Biochemist: The target is a DUF551 domain-containing protein from Alphaproteobacteria, or possibly one domain of it, and the binder is a nanobody, numbered sequentially along its chain.

Target sequence: MDRYPIATAPKDGLAIIVSHPDVGAFVMCWNPTATNHLFAPGQTGMWEAPDRSMTWKEGEDGPTEWSHLPA

Starting nanobody: EVQLVESGGGLVQPGGSLTLSCAASGSGFRSLDFAWYRQAPGKKRELVAEISSGGRTFYMDSVKGRFTISRDNAKNSVYLQMNSLRAEDTAVYYCAAIEHFDGGRRRWHWGQGTLVTVSS

The two are predicted to dock like this:
């Protein structure tokens, strides 16, 4: 499966696979208003699972690559 | 697994008050962060207030000064005191518990929601 740099990931709500080699891969979409003001101050938007069960912040600990969902 | 049950919703007149409660079951309450979210008809679910495991709080500007989030570690419960209620506060209110993992990932546990209707 082709993987792309996370900087090129669509942030329009499309569900994609986001990954980091040390963490794993997860199906997520970009939520531009997801914030944890106490837990991630100064950051707006996060990767979010479609069922809202998981979020993953951007940054040095965040996903580094993405790929399309399999057909 | 953490399970959350909200209660305390209902019909209230503008200017009125309600207290929402969120009872958590399962292990690890003291290490969890909590938040209240709400979803009005036809709108996205949005943050209302947050409380950390250490007791630090955050409020969205739309509720600051009117709502108070609190937690009671002995009762494994989180509360939202809502005062000076307005029609625009009408929504289903959700309690959320947040687990933090290495790498900046968070797991969210959601309650079923409790309806608050502010109407005369």
């Amino acid at each position: 499966m082709d993987r792309y740099p996370i900087a090129t990931a669509p942030k329009d709500g499309l569900a994609i696979i986001v990954s980091h080699p040390d963490v794993g891969a997860f199906v997520m979409c970009w939520n531009p208003t997801a914030t944890n003001h106490l837990f991630a101050p100064g950051q707006t938007g996060m990767w979010e699972a479609p069922d809202r069960s998981m979020t993953w912040k951007e940054g040095e600990d965040g996903p580094t690559e993405w790929s399309h969902l399999p057909a | 697994e953490v399970q959350l049950v909200e209660s305390g919703g209902g019909l209230v007149q503008p200017g009125g008050s309600l207290t929402l409660s969120c009872a958590a079951s399962g292990s690890g309450f003291r290490s969890l962060d909590f938040a209240w979210y709400r979803q009005a008809p036809g709108k996205k679910r949005e943050l209302v207030a947050e409380i950390s495991s250490g007791g630090r709080t955050f409020y969205m500007d739309s509720v600051k000064g009117r709502f108070t989030i609190s937690r009671d570690n002995a009762k494994n419960s989180v509360y939202l005191q809502m005062n000076s209620l307005r029609a625009e506060d009408t929504a289903v209110y959700y309690c959320a518990a947040i687990e933090h993992f290495d790498g900046g990932r968070r797991r969210w546990h959601w309650g079923q929601g409790t309806l608050v209707t502010v109407s005369s």

What does the site look like?

Structural biologist: It combines target strand residues, including Val23, Phe26 and Met54 to Trp56, with loops, notably Thr35 to Phe39. The nanobody's CDR3 runs alongside target residues 53 to 57, while CDR2 meets the target's His37 and Leu38. All structures and binding outcomes here are computed predictions, not measurements.

Biochemist: What does changing the nanobody's serine 52 to proline do to binding?

Structural biologist: Reduced binding is predicted. Ser52 in CDR2 only grazes target Leu38, and the proline variant has no reliable modelled placement. Proline restricts the backbone, so it may distort the loop.

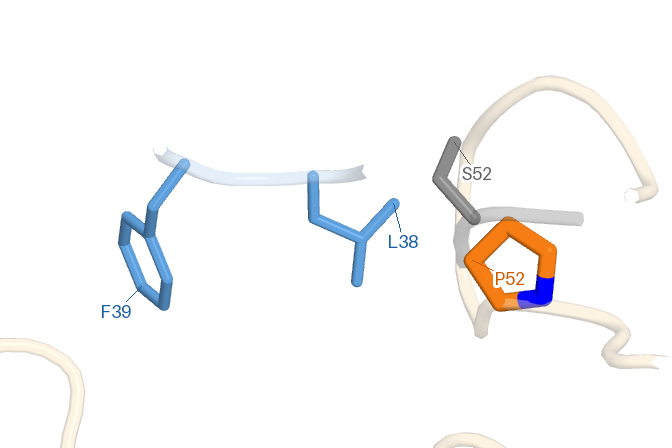
Serine 52 to proline near target Leu38 and Phe39, with the old side chain gray, the new one orange and target residues blue. Each close-up shows one of several predicted models, with close polar atoms joined by dashes; a bond that most other predictions lack is treated as absent in the text.

Biochemist: How should arginine 105 to asparagine affect complex formation?

Structural biologist: It is predicted to be disfavoured. Arg105 in CDR3 lies against the target's Val23, Phe26 and Trp56. The variant's geometry is uncertain, but a short polar side chain probably covers that hydrophobic patch less well than arginine's long stem.

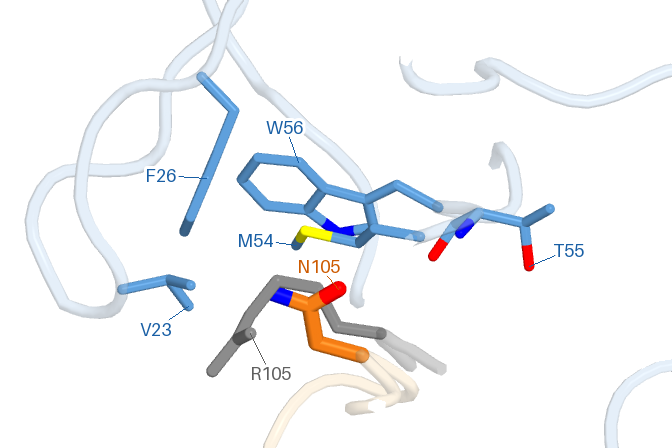
Arginine 105 to asparagine, with target Val23, Phe26 and Trp56.

Biochemist: Would threonine 57 to tryptophan make a stronger or weaker candidate?

Structural biologist: Weaker, by prediction, so the starting design remains the incumbent, our best so far. Thr57 in CDR2 just brushes target Leu38. Tryptophan may be too bulky here, though there is no dependable structure to show it.

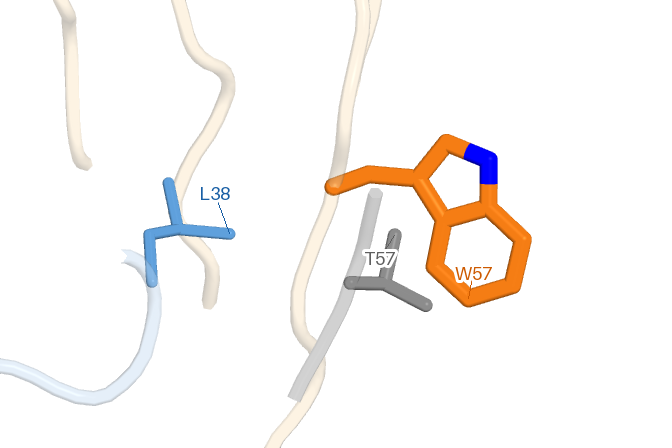
Threonine 57 to tryptophan beside target Leu38.

Biochemist: Summarise the binding consequence of arginine 106 to serine.

Structural biologist: Greatly enhanced binding is predicted, making this the incumbent. Arg106 in CDR3 hydrogen-bonds to target Asn36 and the backbone of target Phe39. Serine gives up those bonds but keeps the backbone pairing with target Thr55, and the nanobody's Tyr37 gains a hydrogen bond to the backbone of target Thr35. I infer that a small side chain lets this target loop settle against the binder, outweighing the lost bonds.

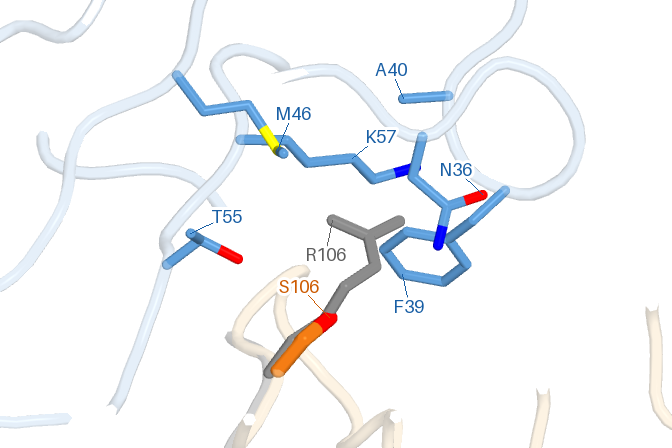
Arginine 106 to serine, with target Asn36, Phe39 and Thr55.

Biochemist: Predict the effect of phenylalanine 58 to threonine on complex formation.

Structural biologist: It should be about unaffected, and the incumbent stays. Phe58 in CDR2 rests on target His37 and Leu38, whereas threonine scarcely reaches the leucine. Other contacts shift: binder Asp33 and Ser52 settle onto target Leu38 and binder Ser106 bonds to target Asn36, while binder Tyr37 and Glu50 lose contacts with that loop. The gains and losses may cancel.

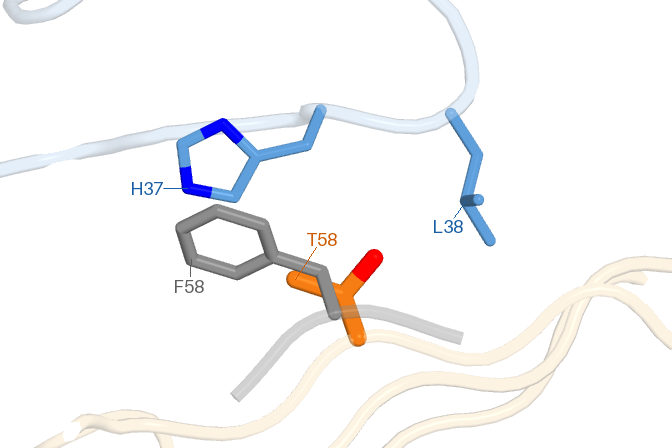
Phenylalanine 58 to threonine beside target His37 and Leu38.

Biochemist: Is glycine 103 to tyrosine a stronger or weaker candidate?

Structural biologist: Stronger, the prediction suggests, and it becomes the incumbent. Gly103 in CDR3 offers only a backbone hydrogen bond to target Trp56. Tyrosine keeps it and lies against the target's His20, Asp22, Val23 and Asp61, while binder Asp33 picks up contact with target Phe39. An aromatic ring with a polar tip plausibly suits this partly hydrophobic, partly charged surface.

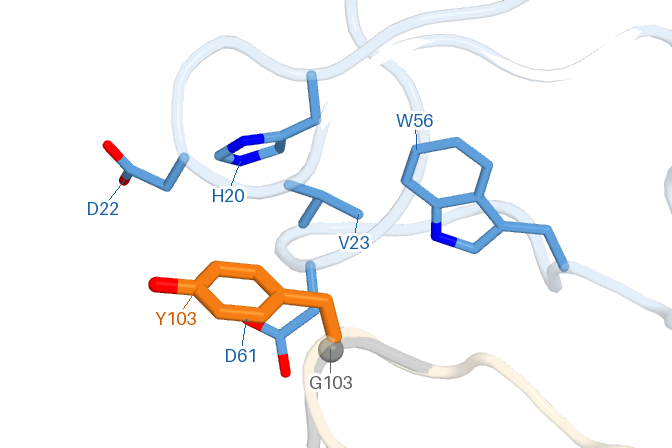
Glycine 103 to tyrosine among target His20, Asp22, Val23, Trp56 and Asp61.

Biochemist: What follows from combining glutamate 50 to leucine, serine 106 to glutamine and tryptophan 108 to asparagine?

Structural biologist: Sharply reduced predicted binding. In the incumbent, Glu50 of CDR2 hydrogen-bonds to the backbone of target His37 and Leu38. Binder Ser106 pairs with target Thr55, and binder Trp108 covers target Ser53 to Thr55, with hydrogen bonds at both ends. Leucine cannot make glutamate's side-chain bonds, glutamine adds bulk, and asparagine lacks tryptophan's broad ring. No trustworthy arrangement emerges, however, and no single substitution can take the blame.

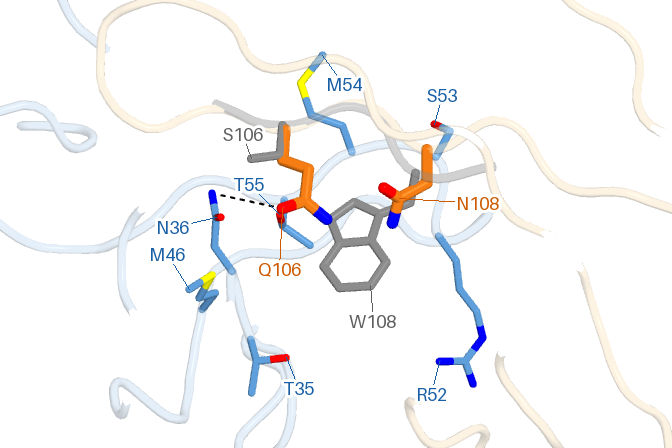
Tryptophan 108 to asparagine and serine 106 to glutamine, with target Asn36 and Ser53 to Thr55.

Biochemist: How does complex formation fare with serine 106 to lysine?

Structural biologist: It is predicted to be strongly disfavoured. Lysine retains the backbone pairing with target Thr55 and adds contact with target Asn36. But binder Tyr37 loses its bond to target Thr35, and binder Glu50 loses its contact with target Asn36 and its bond to target His37. Like arginine, a long, positively charged residue here seems to disturb the fit of that loop.

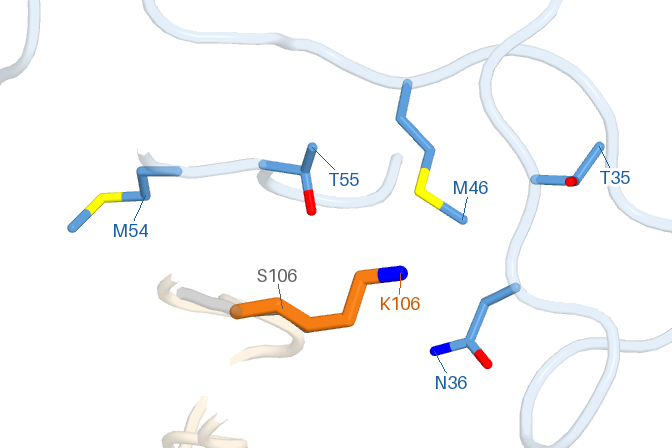
Serine 106 to lysine, with target Thr35, Asn36 and Thr55.

Biochemist: Stronger or weaker with phenylalanine 58 to tyrosine?

Structural biologist: Neither; it is modelled as equivalent, so the incumbent holds. Both rings sit on target His37 and Leu38, and the hydroxyl brings no evident benefit. Binder Asp33 loses contact with target Phe39 at little apparent cost.

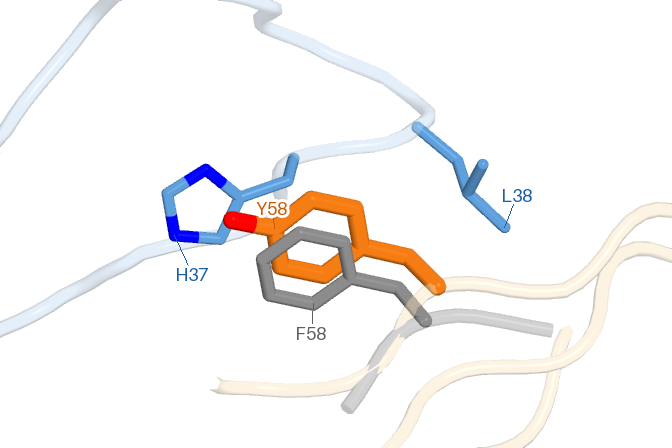
Phenylalanine 58 to tyrosine beside target His37 and Leu38.

Biochemist: Summarise arginine 56 to leucine, tyrosine 103 to methionine and serine 106 to threonine together.

Structural biologist: Much reduced binding is expected. Binder residue 56 in CDR2 skims target Leu38 either way. Met103 keeps most of tyrosine's contacts but loses target Asp22. Thr106 keeps the backbone pairing, adding contact with target Phe39 and a further hydrogen bond to target Thr55. These contacts don't explain so large a drop. Losing the ring or adding threonine's branch could matter, but neither is isolated.

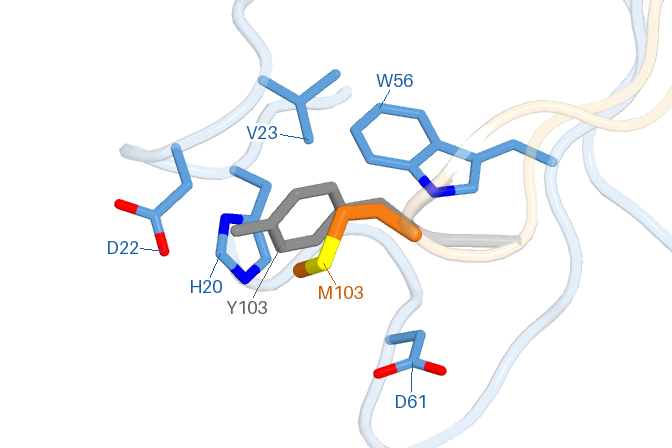
Tyrosine 103 to methionine among target His20, Asp22, Val23, Trp56 and Asp61.

Biochemist: What is the outlook for the complex with arginine 56 to serine?

Structural biologist: Its formation is predicted to be essentially unaffected, and the incumbent stays. Both residues make only glancing contact with target Leu38, so arginine's length and charge appear dispensable. Binder Asp33 again slips off target Phe39.

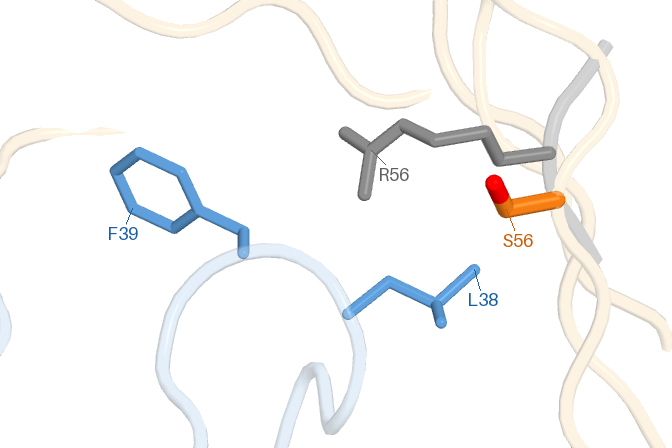
Arginine 56 to serine near target Leu38 and Phe39.

Biochemist: Would histidine 100 to phenylalanine be stronger or weaker?

Structural biologist: Neither, as computed, so histidine is kept. Either ring at this CDR3 position leans on target Phe39, and the more hydrophobic one finds no additional partner.

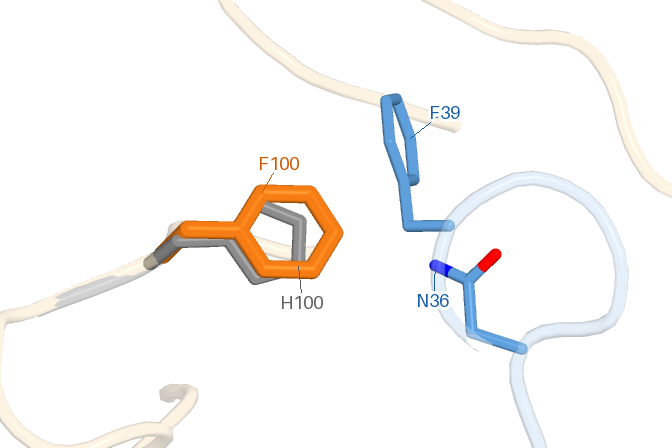
Histidine 100 to phenylalanine, with target Asn36 and Phe39.

Biochemist: What does arginine 105 to leucine mean for binding?

Structural biologist: Enhanced binding is predicted, and this is the new incumbent. Just before the substitution, Arg105 contacts target Val23 and Trp56; leucine instead nestles against target Phe26, Met54 and Trp56. Binder Arg107 also gains contact with target Met54, while binder Asp33 leaves target Phe39. Given asparagine's result, this patch probably prefers an uncharged hydrocarbon surface, which avoids the cost of burying polar groups.

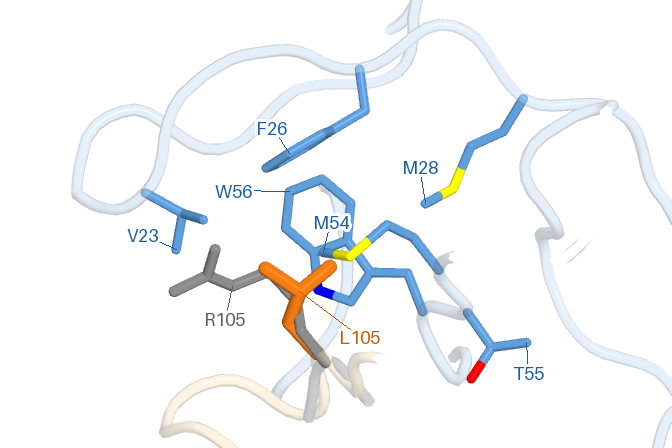
Arginine 105 to leucine among target Val23, Phe26, Met54 and Trp56.

Biochemist: Predict complex formation with threonine 57 to tyrosine.

Structural biologist: It is expected to be about the same, leaving the incumbent in place. Tyrosine, like threonine, hardly meets target Leu38. An aromatic ring is therefore tolerated, and tryptophan's penalty may reflect its greater size or particular shape.

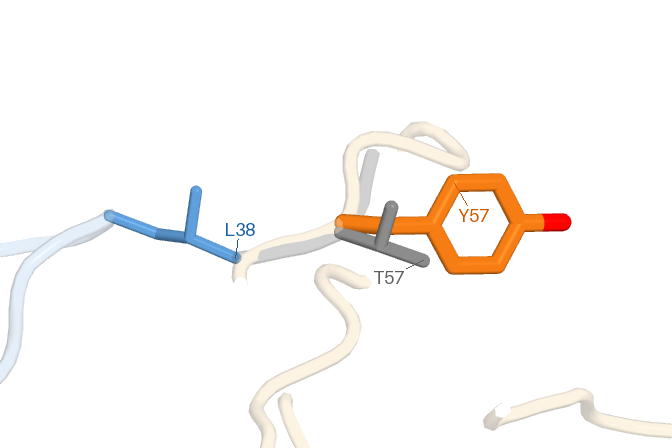
Threonine 57 to tyrosine beside target Leu38.

Biochemist: Do arginine 56 to serine, phenylalanine 58 to tyrosine and histidine 100 to asparagine together make a stronger or weaker candidate?

Structural biologist: Stronger, by prediction, and all three enter the incumbent. Binder Ser56 still only grazes target Leu38, and Tyr58 preserves the ring contacts with target His37 and Leu38. Asn100 stays against target Phe39 and adds a hydrogen bond to target Asn36, which now also bonds to binder Ser106 and touches binder Trp108. That polar network may explain the gain. The first two substitutions are individually neutral in an earlier incumbent, but Asn100 never appears alone, so credit goes to the combination.

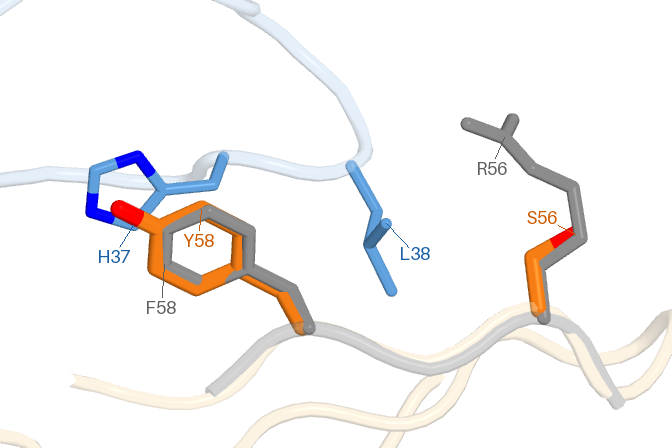
Phenylalanine 58 to tyrosine and arginine 56 to serine, with target His37 and Leu38.

Biochemist: What is the binding consequence of arginine 107 to lysine?

Structural biologist: Essentially unaltered binding is predicted, so arginine stays. Arg107 in CDR3 rests on target Met54, while lysine keeps the charge but only skims target Ser53 and Met54. That packing apparently contributes little.

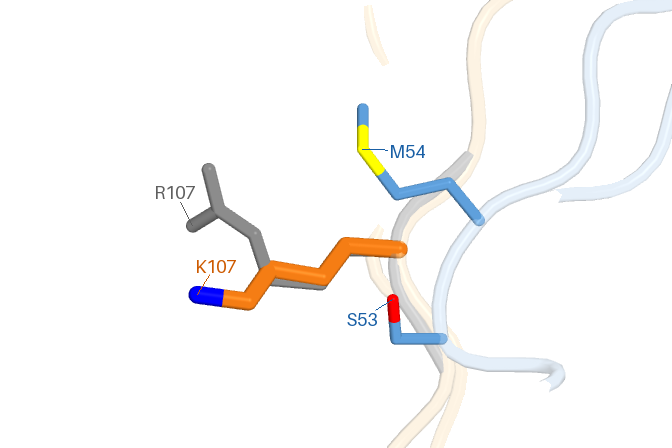
Arginine 107 to lysine near target Ser53 and Met54.

Biochemist: How should threonine 57 to asparagine affect complex formation?

Structural biologist: It is predicted to make little difference, and threonine is retained. Both small polar residues sit at the interface's edge, in marginal contact with target Leu38.

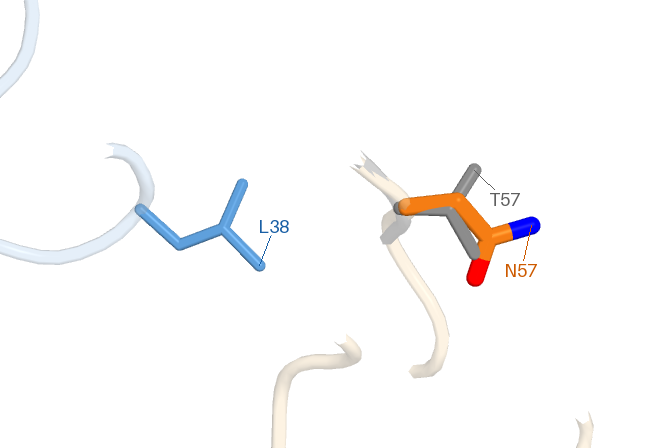
Threonine 57 to asparagine beside target Leu38.

Biochemist: Which design is best overall?

Structural biologist: The incumbent carrying Ser56, Tyr58, Asn100, Tyr103, Leu105 and Ser106. It is predicted to bind far better than the start, with a confidently modelled interface.

Its sequence is: EVQLVESGGGLVQPGGSLTLSCAASGSGFRSLDFAWYRQAPGKKRELVAEISSGGSTYYMDSVKGRFTISRDNAKNSVYLQMNSLRAEDTAVYYCAAIENFDYGLSRWHWGQGTLVTVSS

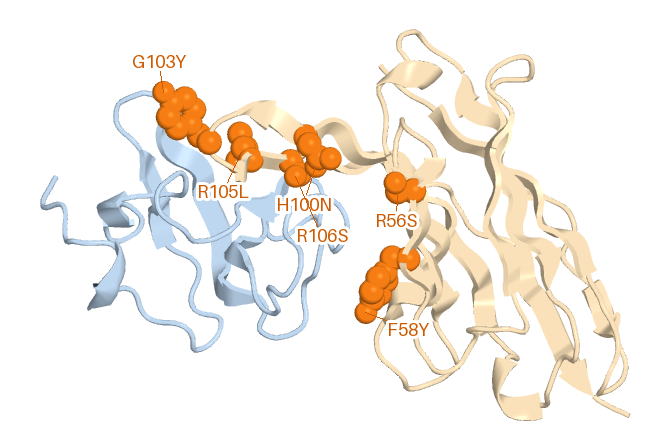
The whole final complex, with the target pale blue, the binder pale orange and side chains that differ from the start as orange spheres.

Biochemist: So what does this target want from a binder?

Structural biologist: The predictions favour a CDR3 whose residues 104, 106 and 108 pair backbone to backbone with target Lys57, Thr55 and Ser53. Along that stretch of the binder, the clearest preferences are a small serine at 106, a hydrophobic leucine at 105 facing target Phe26, Met54 and Trp56, and tyrosine at 103 covering the mixed surface around target His20 and Asp22.

The target's Asn36 to Phe39 loop is met by binder Glu50, which bonds to its backbone, and by Tyr58 and a hydrogen-bonding Asn100, favoured in combination with Ser56. Binder Glu50 and Trp108 look worth keeping, though their separate contributions are unknown. Binder positions 56, 57, 58 and 107 allow some variety.

The predictions argue against proline at 52, tryptophan at 57, a short polar residue at 105 and, above all, a long, positively charged side chain at 106.